The target is bacterial 6-carboxy-5,6,7,8-tetrahydropterin synthase. The site is a helical surface flanked by loops and a strand, and the binder is a 118-residue nanobody. Every structure and binding outcome described here is computed rather than measured.

Target sequence: MPSRMTCRQVQSQRATSRGGGRVMGAGYAAPMPSQPSSQSTRHSVTVERQRLRFAAGHFATFADELEPIHGHNYDVFVEVVGPLTDESWVIDFSLLKRLTREVCETLDHKFLLQMDSRALTITDDDTHYLIQYQDELSYRLPKHDVAALPIDNSTAERLSQYIAGQLIEALQLSGPQGLARLRVGVEEMPGQAAWFETDL

Starting nanobody: EVQLVESGGGVVQPGGSLRLSCAASGFTIEPFNMAWYRQAAGIERELIASISFTGGTKYVDSVKGRFTISRDNSENTMYLQMNSLRAEDTGLYYCARENPLRREFAYWGQGTLVTVSS

Modelled complex:
């Protein structure tokens, strides 16, 4: 079962983001950085692993080709930036982990079907999605095995964006006020992660 | 302070056109599905058009071919182009942020009034 390869490699790669901010080391005092939309000294919290993952099947399109059906064990990473509460934390780790896990559960053990694909024609009957590629019926998938997603391609980038939207909704319902930024990462294989980030 | 502000409503004759805008603030629309609803007097709000964050659109039968929903993520704005307007299109038009898995979490604007007078 080649797709069951290691979770451990994920751990070793999360520790160092190469994305360290550019510090103004400059010989110029003016221009100053543009005024931040939020407080630049805000604290951040990250959750990853500890069952923040889902196993799913998919196929994507690259360079005009539909790849063969396959799957991944996806790992999800979430970073939230915001002010400290009166108890000196940004957000409860258990809450953030629970909300993230709940989103992962909607995708787990599903086929991730890109309902907005321009490369596929997707129709359905009472029980199945019917998927055509290049005007030929290529797949019939039972509806209950499918996560029918409003995405144009089942890439890690689009999944990170989808998951971020679900988390923003959940955080607005259950989370603390005043969170400033969200970053969501989706890793489909060790060392291959895509990120979506947005202000809150 | 999620806010959605509709504009572009007005009075128009049957067969005319209007373009509605929905400007979002307090969030970016980019990861969200967006939708237009309308409410005629004495009737509950009805979904009329939706657009996913990747651009897929859906319409109710009564507006297909006449209305076009679109979005511009760089302007954080959604639009509804309404052509061939009819008297039954009169109502208050709301934009909404939707979650396809959790419909009960939709956010709404205040609405913009469209009157098709005959």
């Amino acid at each position: 079962m080649p797709s069951r390869m290691t979770c451990r490699q994920v751990q070793s790669q999360r520790a160092t983001s190469r994305g360290g901010g550019r510090v103004m080391g400059a010989g110029y005092a003016a221009p100053m950085p543009s005024q931040p939309s939020s407080q630049s000294t805000r604290h951040s919290v990250t959750v990853e692993r500890q069952r923040l993952r889902f196993a799913a099947g998919h196929f994507a399109t690259f360079a005009d080709e539909l790849e063969p059906i396959h799957g991944h064990n996806y790992d999800v990473f979430v970073e939230v930036v915001g002010p400290l509460t009166d108890e000196s934390w940004v957000i409860d780790f258990s809450l953030l982990k629970r909300l993230t896990r709940e989103v992962c559960e909607t995708l787990d053990h599903k086929f991730l079907l890109q309902m907005d694909s321009r490369a596929l024609t997707i129709t359905d009957d009472d029980t199945h999605y019917l998927i055509q590629y290049q005007d030929e019926l290529s797949y019939r998938l039972p509806k209950h095995d499918v996560a029918a997603l409003p995405i144009d391609n089942s890439t890690a980038e689009r999944l990170s964006q989808y998951i971020a939207g679900q988390l923003i909704e959940a955080l607005q319902l259950s989370g603390p006020q005043g969170l400033a930024r969200l970053r969501v990462g989706v890793e489909e294989m060790p060392g291959q992660a895509a990120w979506f980030e947005t202000d809150l | 302070e999620v806010q959605l502000v509709e504009s572009g409503g007005g009075v128009v004759q049957p067969g005319g056109s209007l373009r509605l805008s929905c400007a979002a603030s307090g969030f970016t629309i980019e990861p969200f599905n967006m939708a237009w609803y309308r409410q005629a007097a004495g009737i509950e709000r009805e979904l009329i058009a939706s657009i996913s964050f990747t651009g897929g659109t859906k319409y109710v039968d009564s507006v297909k071919g006449r209305f076009t929903i679109s979005r511009d993520n760089s302007e954080n704005t959604m639009y509804l182009q309404m052509n061939s307007l009819r008297a039954e299109d009169t109502g208050l038009y709301y934009c909404a942020r939707e979650n396809p898995l959790r419909r009960e979490f939709a956010y709404w604007g205040q609405g913009t009034l469209v009157t098709v007078s005959s």

Numbering runs sequentially along each chain, not by an antibody scheme. In the starting model, the binder's CDR1 lies across target helix residues Q161, G165 and I168 and reaches strand residues F196 and T198. CDR2 meets the target loops at D116 and P150 to D152, while CDR3 contacts the helix at E169, Q172 and L173. Each variant is compared with its parent, the best design up to that point.

The binder is modified through P31F in CDR1 and P100F in CDR3, and its predicted affinity falls sharply. In the parent, P31 rests on target G165 and F196, while P100 only grazes target Q166. The variant cannot be placed reliably. Added bulk or the loss of proline's backbone constraint could be responsible, at either position.

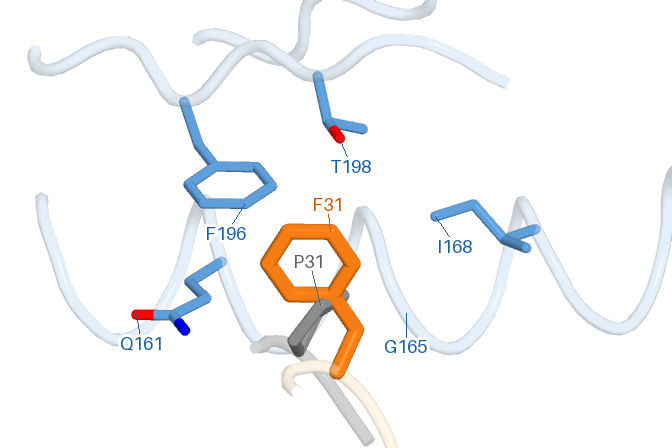
P31F, with the old side chain in gray, the new one in orange and target Q161, G165, I168, F196 and T198 in blue. These views use one predicted model apiece and draw its polar contacts as dashes; the discussion ignores those that don't recur across predictions.

Against the target, the G56D form is predicted to perform worse than the parent. The backbone of this CDR2 glycine hydrogen-bonds to target D116, and the variant has no dependable pose. Aspartate may be repelled by D116, or may strain a conformation that glycine adopts easily.

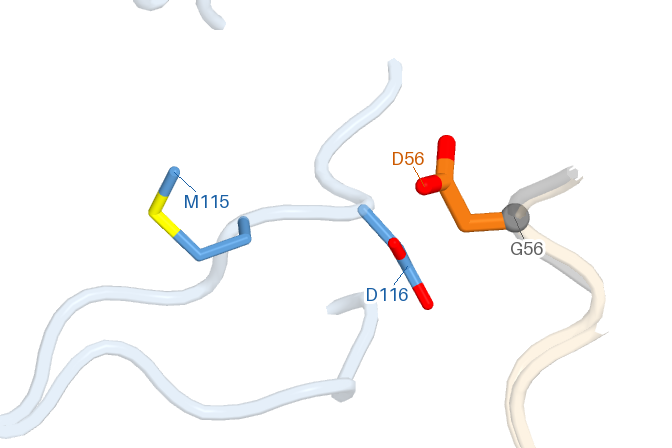
G56D laid onto the parent's pose, beside target M115 and D116.

In summary, F105L is a neutral change in predicted binding. The pose shifts, but leucine at this CDR3 position leans on target L173 as phenylalanine does, suggesting that the contact needs no aromatic ring. The parent keeps F105.

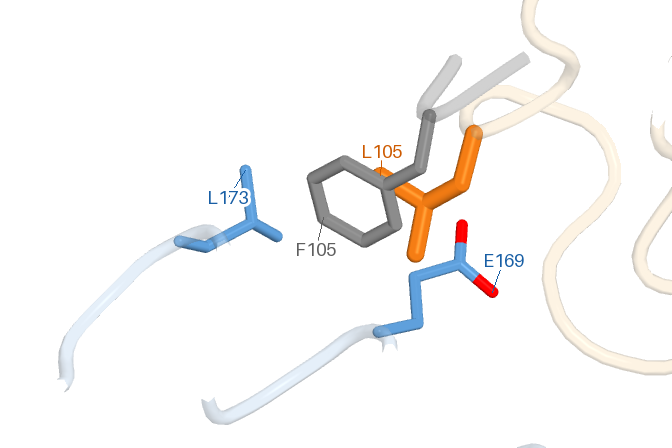
F105L with target E169 and L173.

The variant carrying P31L and P100L behaves as a compromised binder in the predictions. No trustworthy pose shows what becomes of P31's packing against target G165 and F196, or of P100's faint contact with target Q166. Leucine preserves hydrophobic character, so proline's shape or rigidity may matter at one or both positions.

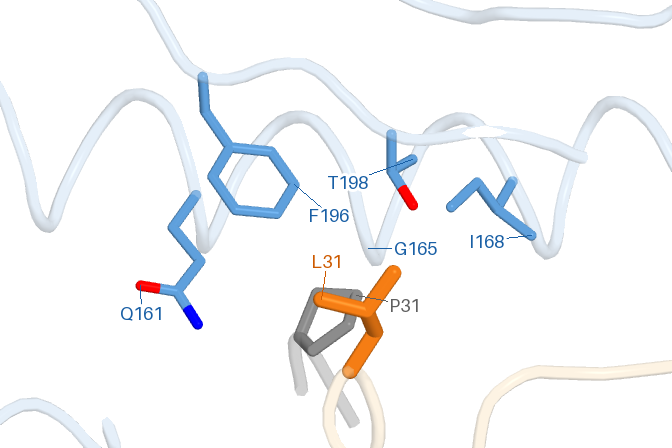
P31L with target Q161, G165, I168, F196 and T198.

With T54K in CDR2, the binder's computed affinity drops steeply. The parent's threonine hydrogen-bonds to target D116 and the backbone of P150 and D152, and fits against I151, D152 and R158. The lysine variant has no clear binding mode. Despite the acidic neighbours, a long cationic chain probably cannot replace a hydroxyl held so close to the target backbone.

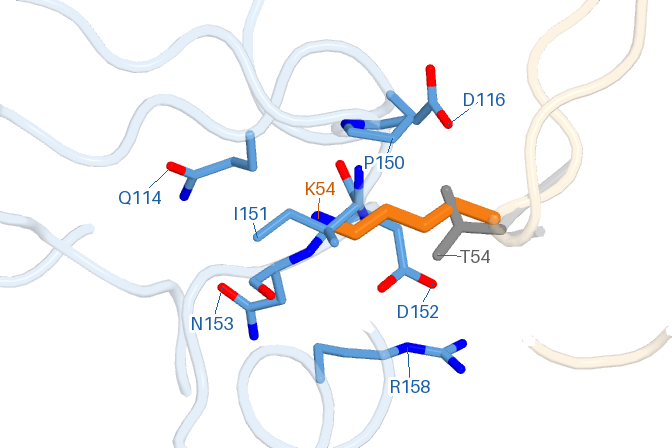
T54K laid onto the parent's pose, among target residues including D116, P150, D152 and R158.

The S52Y form is expected to bind far less well than the parent. S52, also in CDR2, hydrogen-bonds to target D116 and sits against P150. Tyrosine keeps a hydroxyl but carries it beyond a large ring, which probably puts that bond out of reach, although the variant's pose is too uncertain to tell.

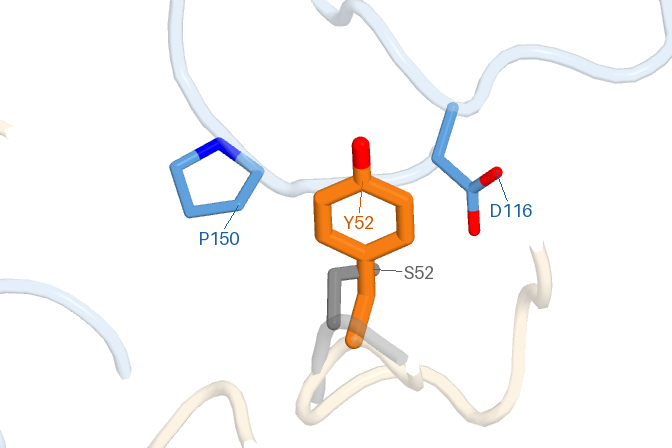
S52Y with target D116 and P150.

F32W amounts to a large predicted setback. The CDR1 phenylalanine lies on target I168 and G165, where the absence of a side chain lets a ring approach the helix closely. Tryptophan yields no reliable complex, and its larger indole may not fit that space.

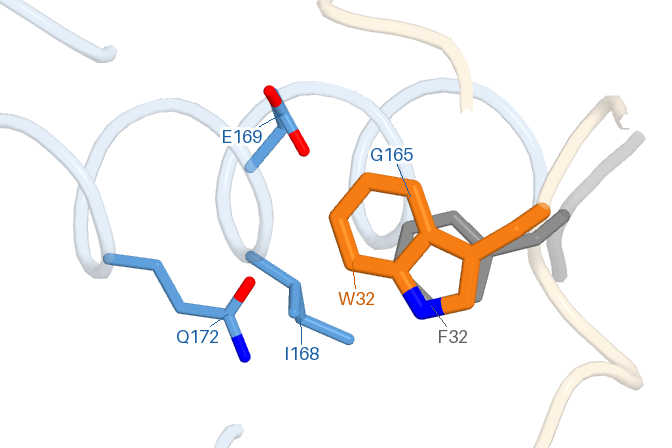
F32W with target G165, I168, E169 and Q172.

The variant combining T54S and R103K is modelled as a greatly improved binder and becomes the parent. Serine keeps the hydrogen bonds to target D116, P150 and D152 and the packing against I151 and D152, but no longer touches R158. Position 103 in CDR3 makes no persistent target contact as either residue. The pose shifts, bringing binder P100 onto target P150 and breaking the salt bridge from binder R97 to target E169. Removing threonine's methyl group may let CDR2 settle better, but the two substitutions are not tested separately.

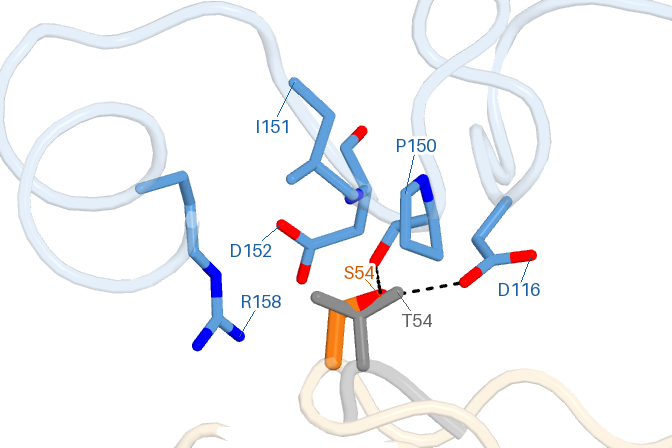
T54S with target D116, P150, I151, D152 and R158.

When the binder is modified through N33D, its predicted affinity holds steady. Both residues at this CDR1 position lie against target P150, despite a shift in pose. The contact seems to tolerate a negative charge on a side chain of similar size. N33 stays.

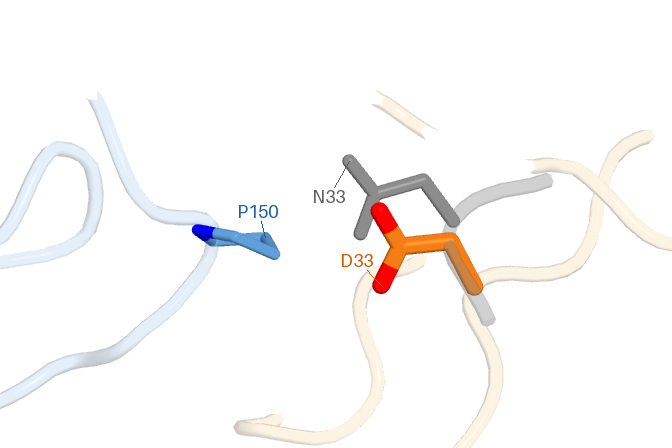
N33D with target P150.

Against the target, the E30W form is computed to perform far worse than the parent. E30 in CDR1 hydrogen-bonds through its backbone to target Q161 and rests against F196. Tryptophan could in principle keep that bond and stack on F196, yet no convincing pose emerges, perhaps because the ring is too bulky here.

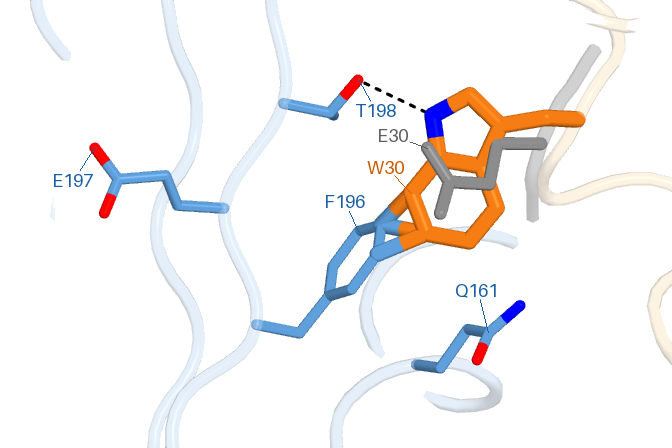
E30W with target Q161, F196, E197 and T198.

For M34L, the predicted result is an improvement, and the substitution is carried forward. Neither methionine nor leucine at this CDR1 position touches the target consistently, so the contacts do not explain the gain. This position usually faces the nanobody core, where leucine might support the loop better.

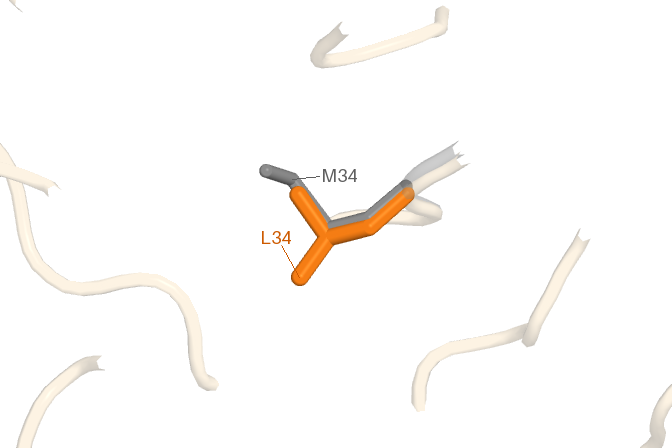
M34L, with no target residue near enough to draw.

Variant F105I behaves as an improved binder in the model and becomes the parent. Isoleucine gives up phenylalanine's contact with target L173, but binder Y107 now packs there, and binder R102 gains a salt bridge to target E169. Leucine, in an earlier parent, keeps the L173 contact without benefit. Isoleucine's branching near the backbone may therefore help indirectly, by rearranging CDR3.

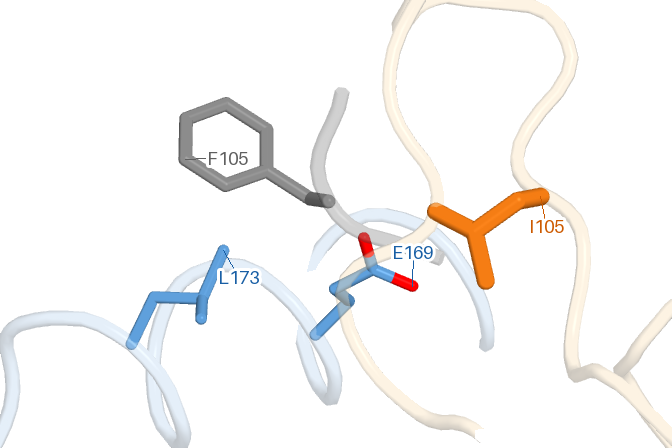
F105I with target E169 and L173.

E30Y and N33F modify CDR1 together, and expected affinity falls a long way. In the parent, E30 contacts target Q161 and F196, and N33 touches target P150. The variant's placement is uncertain. The result echoes E30W and would fit crowding by aromatic rings, though either substitution could be the cause.

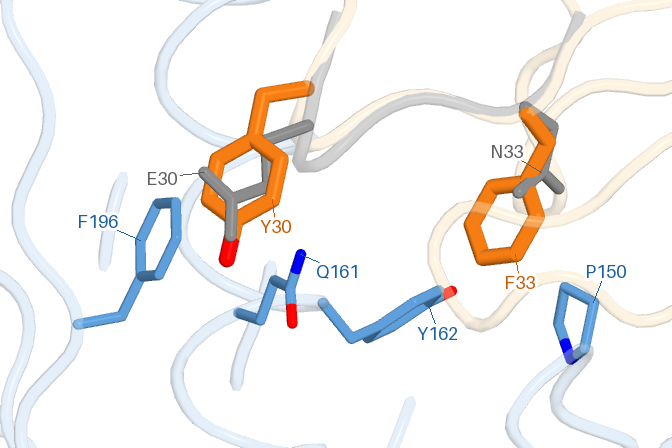
E30Y and N33F with target P150, Q161, Y162 and F196.

The P31N form fares worse than the parent in predicted binding. In this parent, proline fits against target Q161, G165 and F196. Asparagine keeps the F196 contact and hydrogen-bonds to target Q161 and T198, but leaves G165. Meanwhile, binder T28 loses its hydrogen bond to T198, and binder E30 loses its hold on Q161 and F196. The new bonds apparently do not repay the losses.

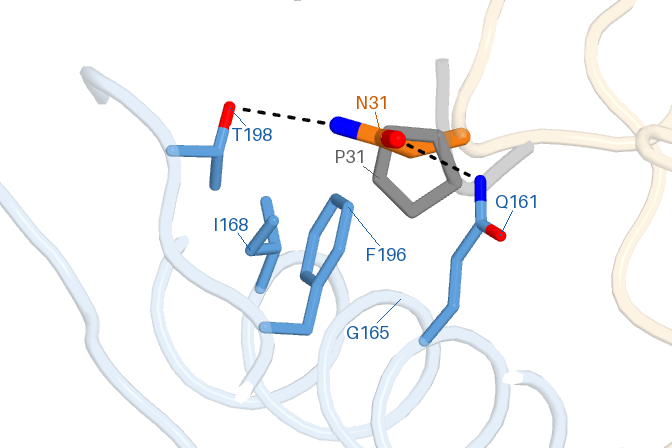
P31N with target Q161, G165, I168, F196 and T198.

P31L on its own is a predicted setback. Leucine retains the contacts with target Q161, G165 and F196 and adds A164, but the hydrogen bond from binder T28 to target T198 again disappears. Since polar and nonpolar replacements both cost that bond, proline probably helps by holding CDR1 in shape.

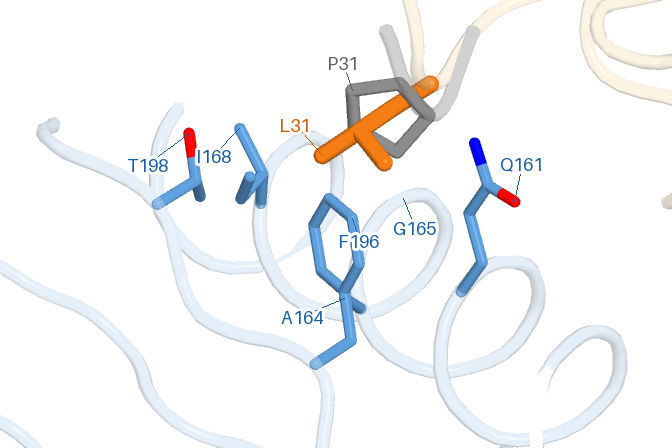
P31L with target Q161, A164, G165, I168, F196 and T198.

The best design overall carries M34L, T54S, R103K and F105I. It is predicted to bind far better than the starting nanobody, and its interface is modelled with confidence.

Final sequence: EVQLVESGGGVVQPGGSLRLSCAASGFTIEPFNLAWYRQAAGIERELIASISFSGGTKYVDSVKGRFTISRDNSENTMYLQMNSLRAEDTGLYYCARENPLRKEIAYWGQGTLVTVSS

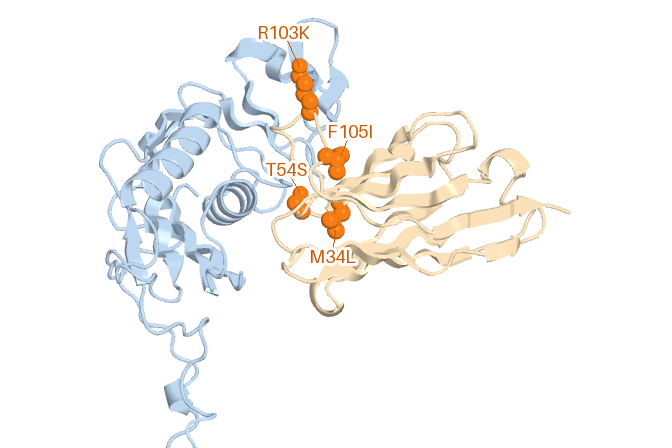
The final complex, with the target in pale blue, the binder in pale orange and the substituted side chains as orange spheres.

At the target loops around D116 and P150 to D152, the predictions favor small hydroxyl-bearing side chains in CDR2. Binder S52 and S54 supply the hydrogen bonds, while F53 between them covers target P150, I151, Q161 and Y162. Tyrosine at 52, lysine at 54 and aspartate in place of G56 are all disfavored.

Around target G165 and F196, the models favor a close-fitting CDR1 with proline at 31 and phenylalanine at 32, together with hydrogen bonds from binder T28 to target T198 and from the binder's E30 backbone to target Q161. Position 33 accepts asparagine or aspartate, and leucine is preferred to methionine at 34.

In CDR3, the favored arrangement has isoleucine at 105, with binder Y107 covering target L173. Target E169 takes a hydrogen bond from binder N99 and salt bridges from R102 and R97, the latter present again in the final model. Binder P100 rests on target P150, and binder L101 on target T106 and Q166. Across the site, the predictions argue against adding large aromatic rings to CDR1, replacing P31, or gaining a local contact at the expense of neighbouring hydrogen bonds.